User: A lone tyrosine sits in the mostly helical site on this Hpt domain-containing protein from unclassified Acaryochloridaceae. How does the nanobody meet it?

Target: MSLGPIDHHQLQEYSQGDLVFEQELLALFIADTQQHLEQLQGAVTQQEWETAREVAHHIKGASGHVGAQVMSRIAAQLETQSQQQQPLDLLFQDLQTAYTAVILWVANQPQNIIPPG

Starting nanobody: QVQLVESGGGSVQAGGSLRLSCAASGYDSIPWASGWFRQAPGKEREGVAALFDGPRSTYYADSVKGRFTVSLDNAKNTVYLQMNSLKPEDTALYYCAALNLRRSGGGVTKMIFYWGQGTQVTVSA

Co-folded model of the target and the binder:
Amino acid sequence: MSLGPIDHHQLQEYSQGDLVFEQELLALFIADTQQHLEQLQGAVTQQEWETAREVAHHIKGASGHVGAQVMSRIAAQLETQSQQQQPLDLLFQDLQTAYTAVILWVANQPQNIIPPG
Amino acid sequence: QVQLVESGGGSVQAGGSLRLSCAASGYDSIPWASGWFRQAPGKEREGVAALFDGPRSTYYADSVKGRFTVSLDNAKNTVYLQMNSLKPEDTALYYCAALNLRRSGGGVTKMIFYWGQGTQVTVSA
Repeated sequence: MSLGPIDHHQLQEYSQGDLVFEQELLALFIADTQQHLEQLQGAVTQQEWETAREVAHHIKGASGHVGAQVMSRIAAQLETQSQQQQPLDLLFQDLQTAYTAVILWVANQPQNIIPPG
Repeated sequence: QVQLVESGGGSVQAGGSLRLSCAASGYDSIPWASGWFRQAPGKEREGVAALFDGPRSTYYADSVKGRFTVSLDNAKNTVYLQMNSLKPEDTALYYCAALNLRRSGGGVTKMIFYWGQGTQVTVSA
């Protein structure tokens, strides 16, 4: 089977199997990344290369911690292309798509479909 | 309390179209992100399409790209899924879902997920 948008095994190793802690990590990641994606969109649109590099670097690290490997890889490419002042539009679109896939994956986890009583 | 109500399901022949609606009712703020899932008999539930407001973006599963379109009417708090060129493989129970992020006391961010009851789509050959 192909890996999903989150390497759940990696996330579980980081959380030590604590589902409440996993949910807190994912919530922080989702909220933090949303804010950084807004900043990155502005930087891409205005060709603010240093800002784009810094924000991409942050997203790369945060994605890596929660096991969002596709996002982390795209963010690394964005960081590199920002440093080289290469076009960012397509990579940014790819990053948004990968982020959305993470959100859908999180929503579809058992603990988020059936709320605890 | 937010409630999601799906409508627009039904039976169509292959090649046909349907438009699903997901009306959000309740209170506070509009859900931060909205999406559609589906579950066919004997299969796991899968994400089909999603729409986000910040930054505005959409997502589609590979199996529906080019055929399905998700959209939002902010004034009506309603998310739509336009389904064109339907195939028998699209037969499933379709669920609307929404995510809200809330900062609680102490600065802790929480995810709040809302789910509709589902609407059936049946596509005959």

Advisor: That is the target's Y99, which the nanobody touches with W32 of CDR1 and F52 of CDR2. CDR3 and several framework residues cover neighboring parts of the site. Numbering is sequential along each chain, not an antibody scheme. All structures and effects here come from computation rather than experiment.

User: Taking this design as the parent, what does G54S in CDR2 do?

Advisor: It is predicted to be neutral. Serine keeps glycine's backbone hydrogen bond to the target's Q34 and adds a bond to E38, but the extra polar contact brings no clear gain. The parent stays.

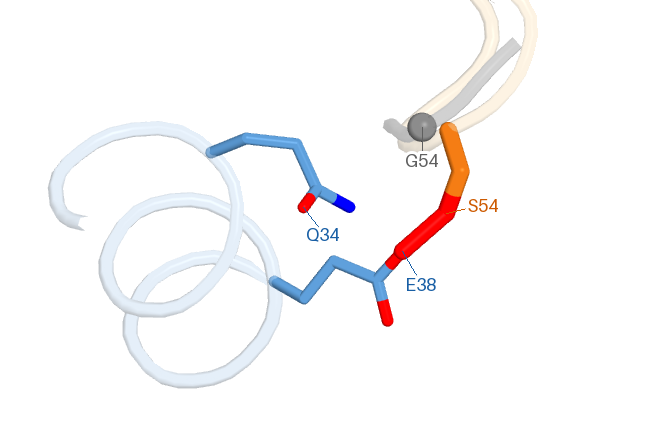
G54S beside target Q34 and E38, with the old side chain gray, the new one orange and target residues blue. In every panel, a dashed line is a polar contact in that particular model; the text counts only contacts that most of the models share.

User: What about F113L in CDR3?

Advisor: Predicted affinity decreases. Phenylalanine lies against target V106, A107 and N112, while leucine reaches only the last two, suggesting that it underfills this spot. The nanobody's F52 also loses target T100. F113 is kept.

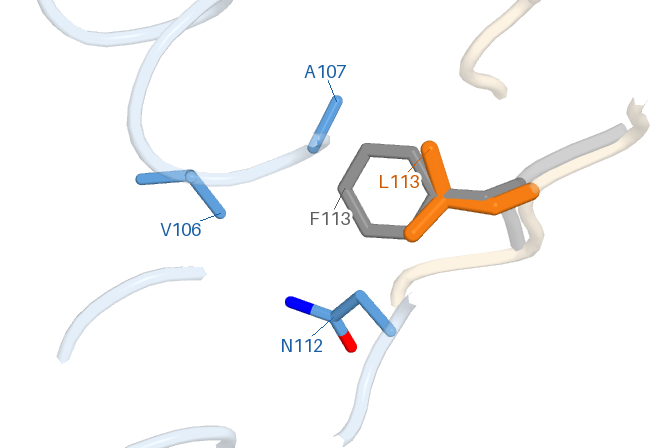
F113L with target V106, A107 and N112.

User: And G54K/P55F/M111Y together?

Advisor: This variant is expected to be a weaker binder and is dropped. K54 trades the backbone bond to target Q34 for a salt bridge with E38, and F55 touches target L37 and E38 instead of L37 and Q41. In CDR3, Y111 keeps methionine's contacts and adds a hydrogen bond to target N112. The variant doesn't separate the three effects.

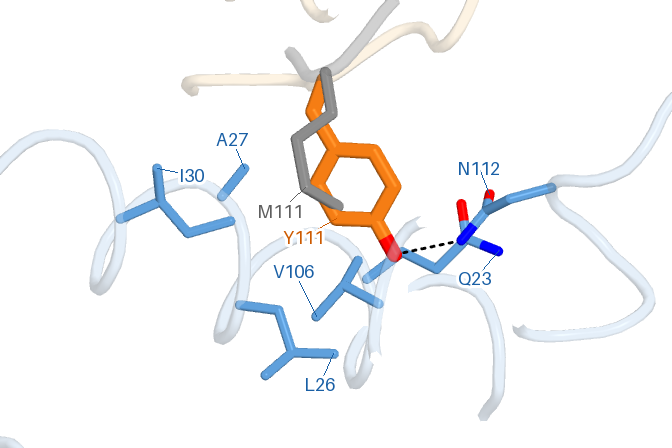
M111Y with target Q23, L26, A27, V106 and N112.

User: How does F52Y fare?

Advisor: It is predicted to stabilize the complex and becomes the parent. The ring stays against target Y99 and T100 but leaves I103. A hydroxyl may suit these partly polar neighbors, though no new hydrogen bond appears and the contacts don't explain the gain.

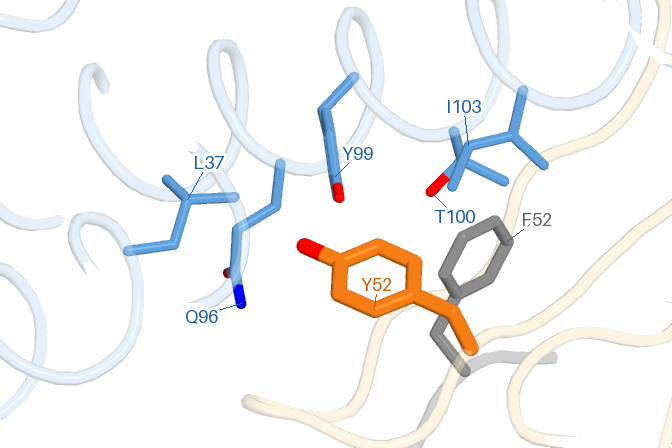
F52Y with target Y99, T100 and I103.

User: What if M111Y is made alone on this parent?

Advisor: The mutation is predicted to be deleterious, so M111 stays. Tyrosine retains target Q23, L26, A27 and V106 and again bonds to N112. Elsewhere, the nanobody's P55 picks up target F92 and its V108 picks up E24, but W32 loses target I30, Y99 and I103. The rigid ring may shift the nanobody where flexible methionine fits easily.

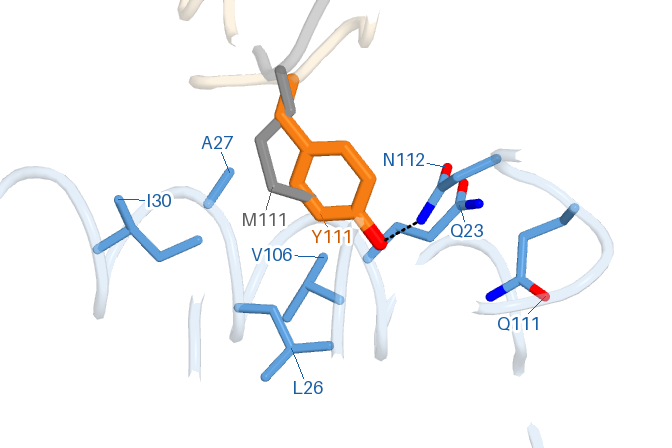
M111Y among target Q23, L26, A27, V106 and N112.

User: What happens with W32Y/Y52W/M111V?

Advisor: Predicted affinity decreases sharply, and the parent stands. Of tryptophan's target partners, I30, Q34, Y99 and I103, Y32 retains only Q34. W52 leaves target Y99 and T100 for L37, and the short V111 reaches only target A27. Hydrophobic contact thins in all three loops, so no single mutation can be blamed.

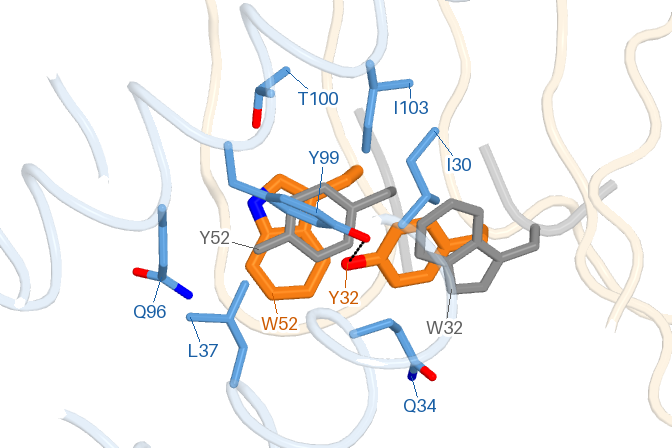
W32Y and Y52W with target I30, Q34, L37, Y99, T100 and I103.

User: And A50G/L101R/F113M?

Advisor: This variant is expected to be a much weaker binder and is set aside. In the parent, A50 touches target L104, L101 touches target I30 and A31, and F113 covers target V106, A107 and N112. The variant has no reliably modelled placement, so its contacts are unknown. Losing nonpolar packing while placing a charge near a hydrophobic patch is one possible cause.

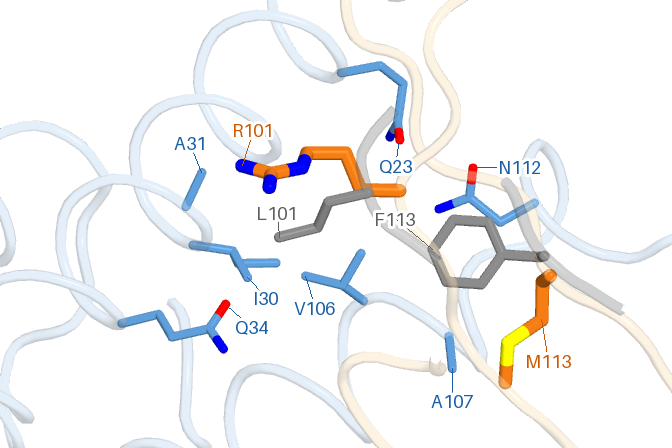
L101R and F113M with target I30, A31, V106, A107 and N112.

User: Does G54Q change anything?

Advisor: Predicted affinity is about the same, and the parent is retained. Glycine here only grazes target Q34 and E38, whereas glutamine rests against E38. As with serine, reaching that glutamate seems to add little.

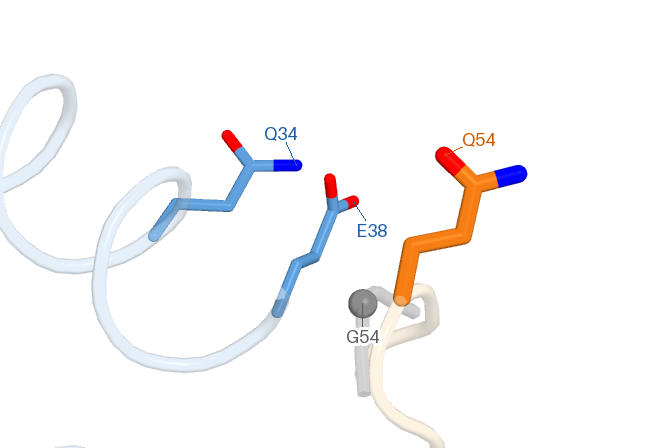
G54Q next to target Q34 and E38.

User: What does W32Y/A33I/F113N do?

Advisor: It is predicted to destabilize the complex greatly and is not kept. Y32 hydrogen-bonds to target Q34 and Y99, and I33 meets target I103, which alanine hardly reached. N113 bonds to the backbone of target A107 and N112 but loses V106, while the nanobody's F37 and W115 both lose target A107. The new hydrogen bonds apparently fail to make up for the lost nonpolar contact.

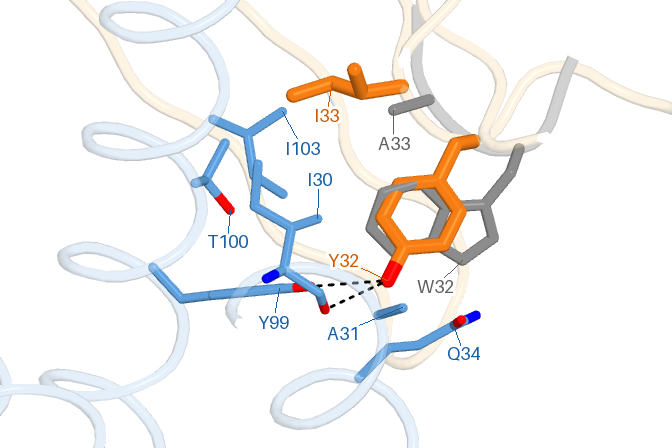
W32Y and A33I with target I30, Q34, Y99 and I103.

User: How about Y52S/P55G/Y59I, all in CDR2?

Advisor: The combination is predicted to be strongly deleterious, leaving the parent in place. S52 bonds to target T100 but leaves Y99, G55 gives up proline's contacts with target L37, E38 and Q41, and I59 no longer reaches target L104. The nanobody's D53 also comes near the like-charged target E38. Shrinking all three side chains probably strips too much surface from the loop.

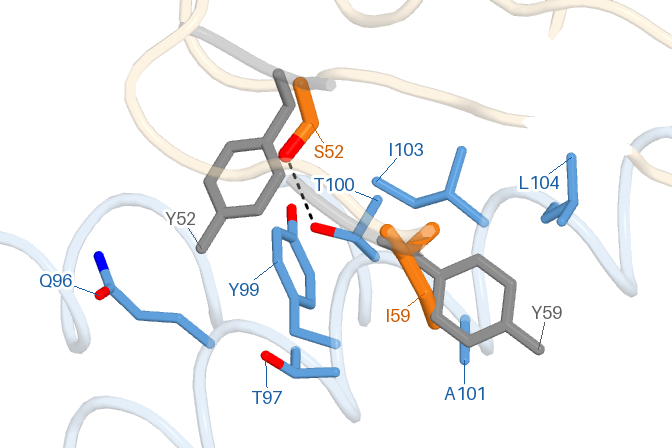
Y52S and Y59I with target T97, Y99, T100, A101 and L104.

User: And W32L/Y52N/G54K?

Advisor: Predicted affinity increases, and this variant becomes the parent. L32 keeps target I30 and Q34 but gives up Y99 and I103. N52 preserves the contacts with target Y99 and T100, and K54 makes a backbone bond to target Q34. Nearby, the nanobody's A33 meets target I103, the R56 backbone bonds to target Q96, and S57 bonds to target T100. Smaller residues at 32 and 52 may let the loops settle closer, but the credit belongs to the set.

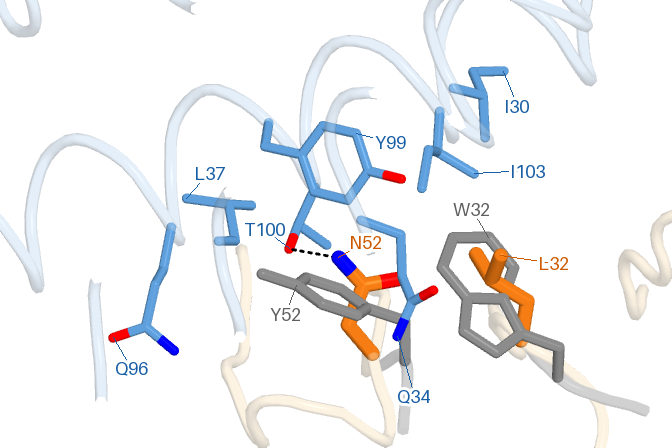
W32L and Y52N with target I30, Q34, Y99, T100 and I103.

User: From there, what does L51Y/S57Q/Y59V do?

Advisor: It is predicted to destabilize the complex and is dropped. Leucine 51 hardly reached the target, and tyrosine finds no lasting contact. Q57 hydrogen-bonds to target T97 instead of T100. V59 touches target T97 and T100 but loses A101 and L104, perhaps leaving that hydrophobic surface poorly covered.

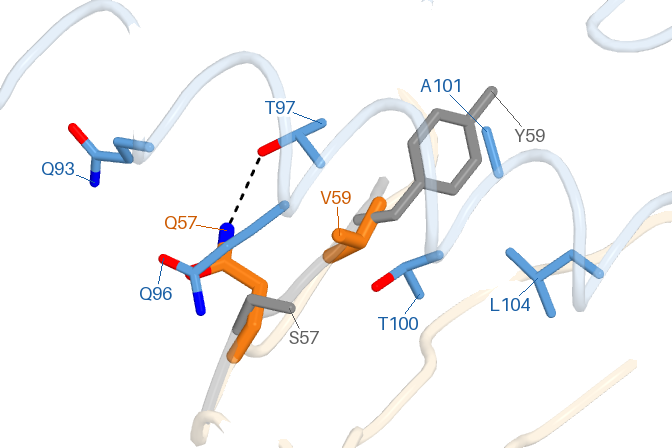
S57Q and Y59V with target Q96, T97, T100, A101 and L104.

User: What about A50Y/N52S/P55H?

Advisor: A much weaker binder is expected, so the parent stays. Y50 extends alanine's contact with target L104 to T100 and I103, while S52 bonds to target T100 but loses Y99. H55 holds none of proline's contacts, and the nanobody's backbone bonds to target Q34 and Q96 disappear. Either the bulk at 50 or the loss of proline could be displacing CDR2.

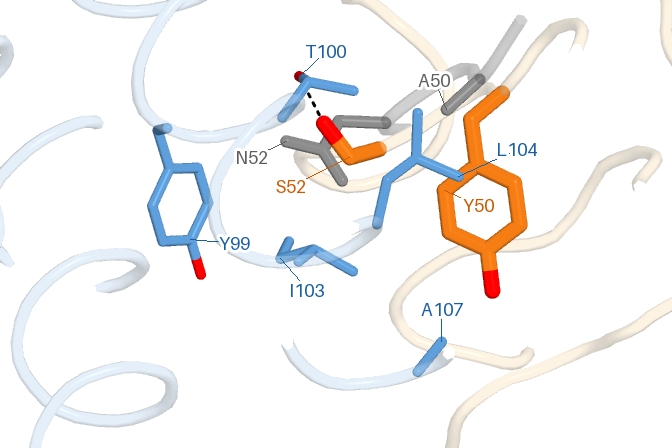
A50Y and N52S with target Y99, T100, I103 and L104.

User: And L51F/P55Y/L101I?

Advisor: Predicted affinity decreases, and the mutations are not carried forward. F51, like leucine, only brushes target T100. Y55 keeps proline's partners and adds hydrogen bonds to target Q34 and E38. However, I101 loses target A31, and the nanobody's L32, N52 and K54 lose target I30, Y99 and the backbone bond to Q34, respectively. The new contacts may cost the surrounding fit.

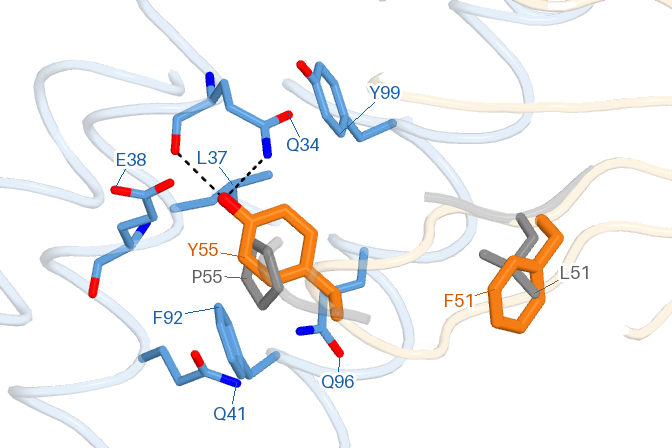
L51F and P55Y with target Q34, L37, E38, Q41 and Q96.

User: What does N100V in CDR3 do?

Advisor: It is predicted to be neutral, and the parent is unchanged. Neither side chain has a lasting contact with the target, which probably explains the small effect, although the nanobody's P55 loses target E38 and its L99 loses target I30.

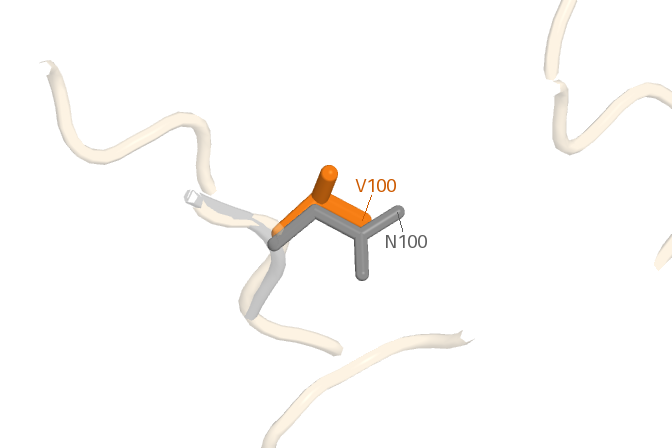
N100V, with no target residue close enough to be drawn.

User: Which design is best overall, and what does this target want?

Advisor: The best carries W32L/F52N/G54K relative to the start, reached by way of F52Y. It is expected to be a much stronger binder than the starting nanobody, and its interface is modelled with confidence.

Final nanobody: QVQLVESGGGSVQAGGSLRLSCAASGYDSIPLASGWFRQAPGKEREGVAALNDKPRSTYYADSVKGRFTVSLDNAKNTVYLQMNSLKPEDTALYYCAALNLRRSGGGVTKMIFYWGQGTQVTVSA

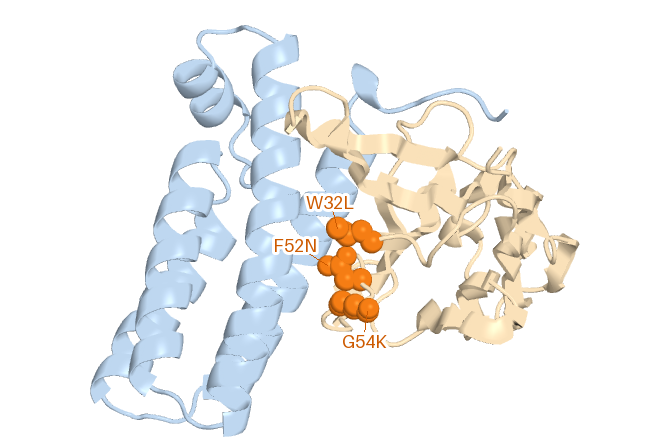
The final complex, with the target pale blue, the nanobody pale orange and side chains that differ from the start as orange spheres.

The predictions favor nonpolar cover for the target's helices. Single mutations give the clearest evidence: nanobody F113 is preferred to leucine over target V106 and A107, and flexible M111 to tyrosine against target L26, A27 and V106. Framework F37 and W115, never varied, flank target A107.

Combined variants suggest keeping a small A50 and an aromatic Y59 at target L104, P55 at target L37, and L101 at target I30 and A31. Position 52 does best when it holds both target Y99 and T100, with tyrosine or, alongside L32 and K54, asparagine. That last combination also lets CDR2 hydrogen-bond to target Q34, Q96 and T100. Position 54 tolerates polar side chains, and nanobody position 100 accepts valine.

The predictions argue against shrinking the side chains that cover target L104 and V106, and against adding bulk or hydrogen bonds at the expense of the existing hydrophobic fit.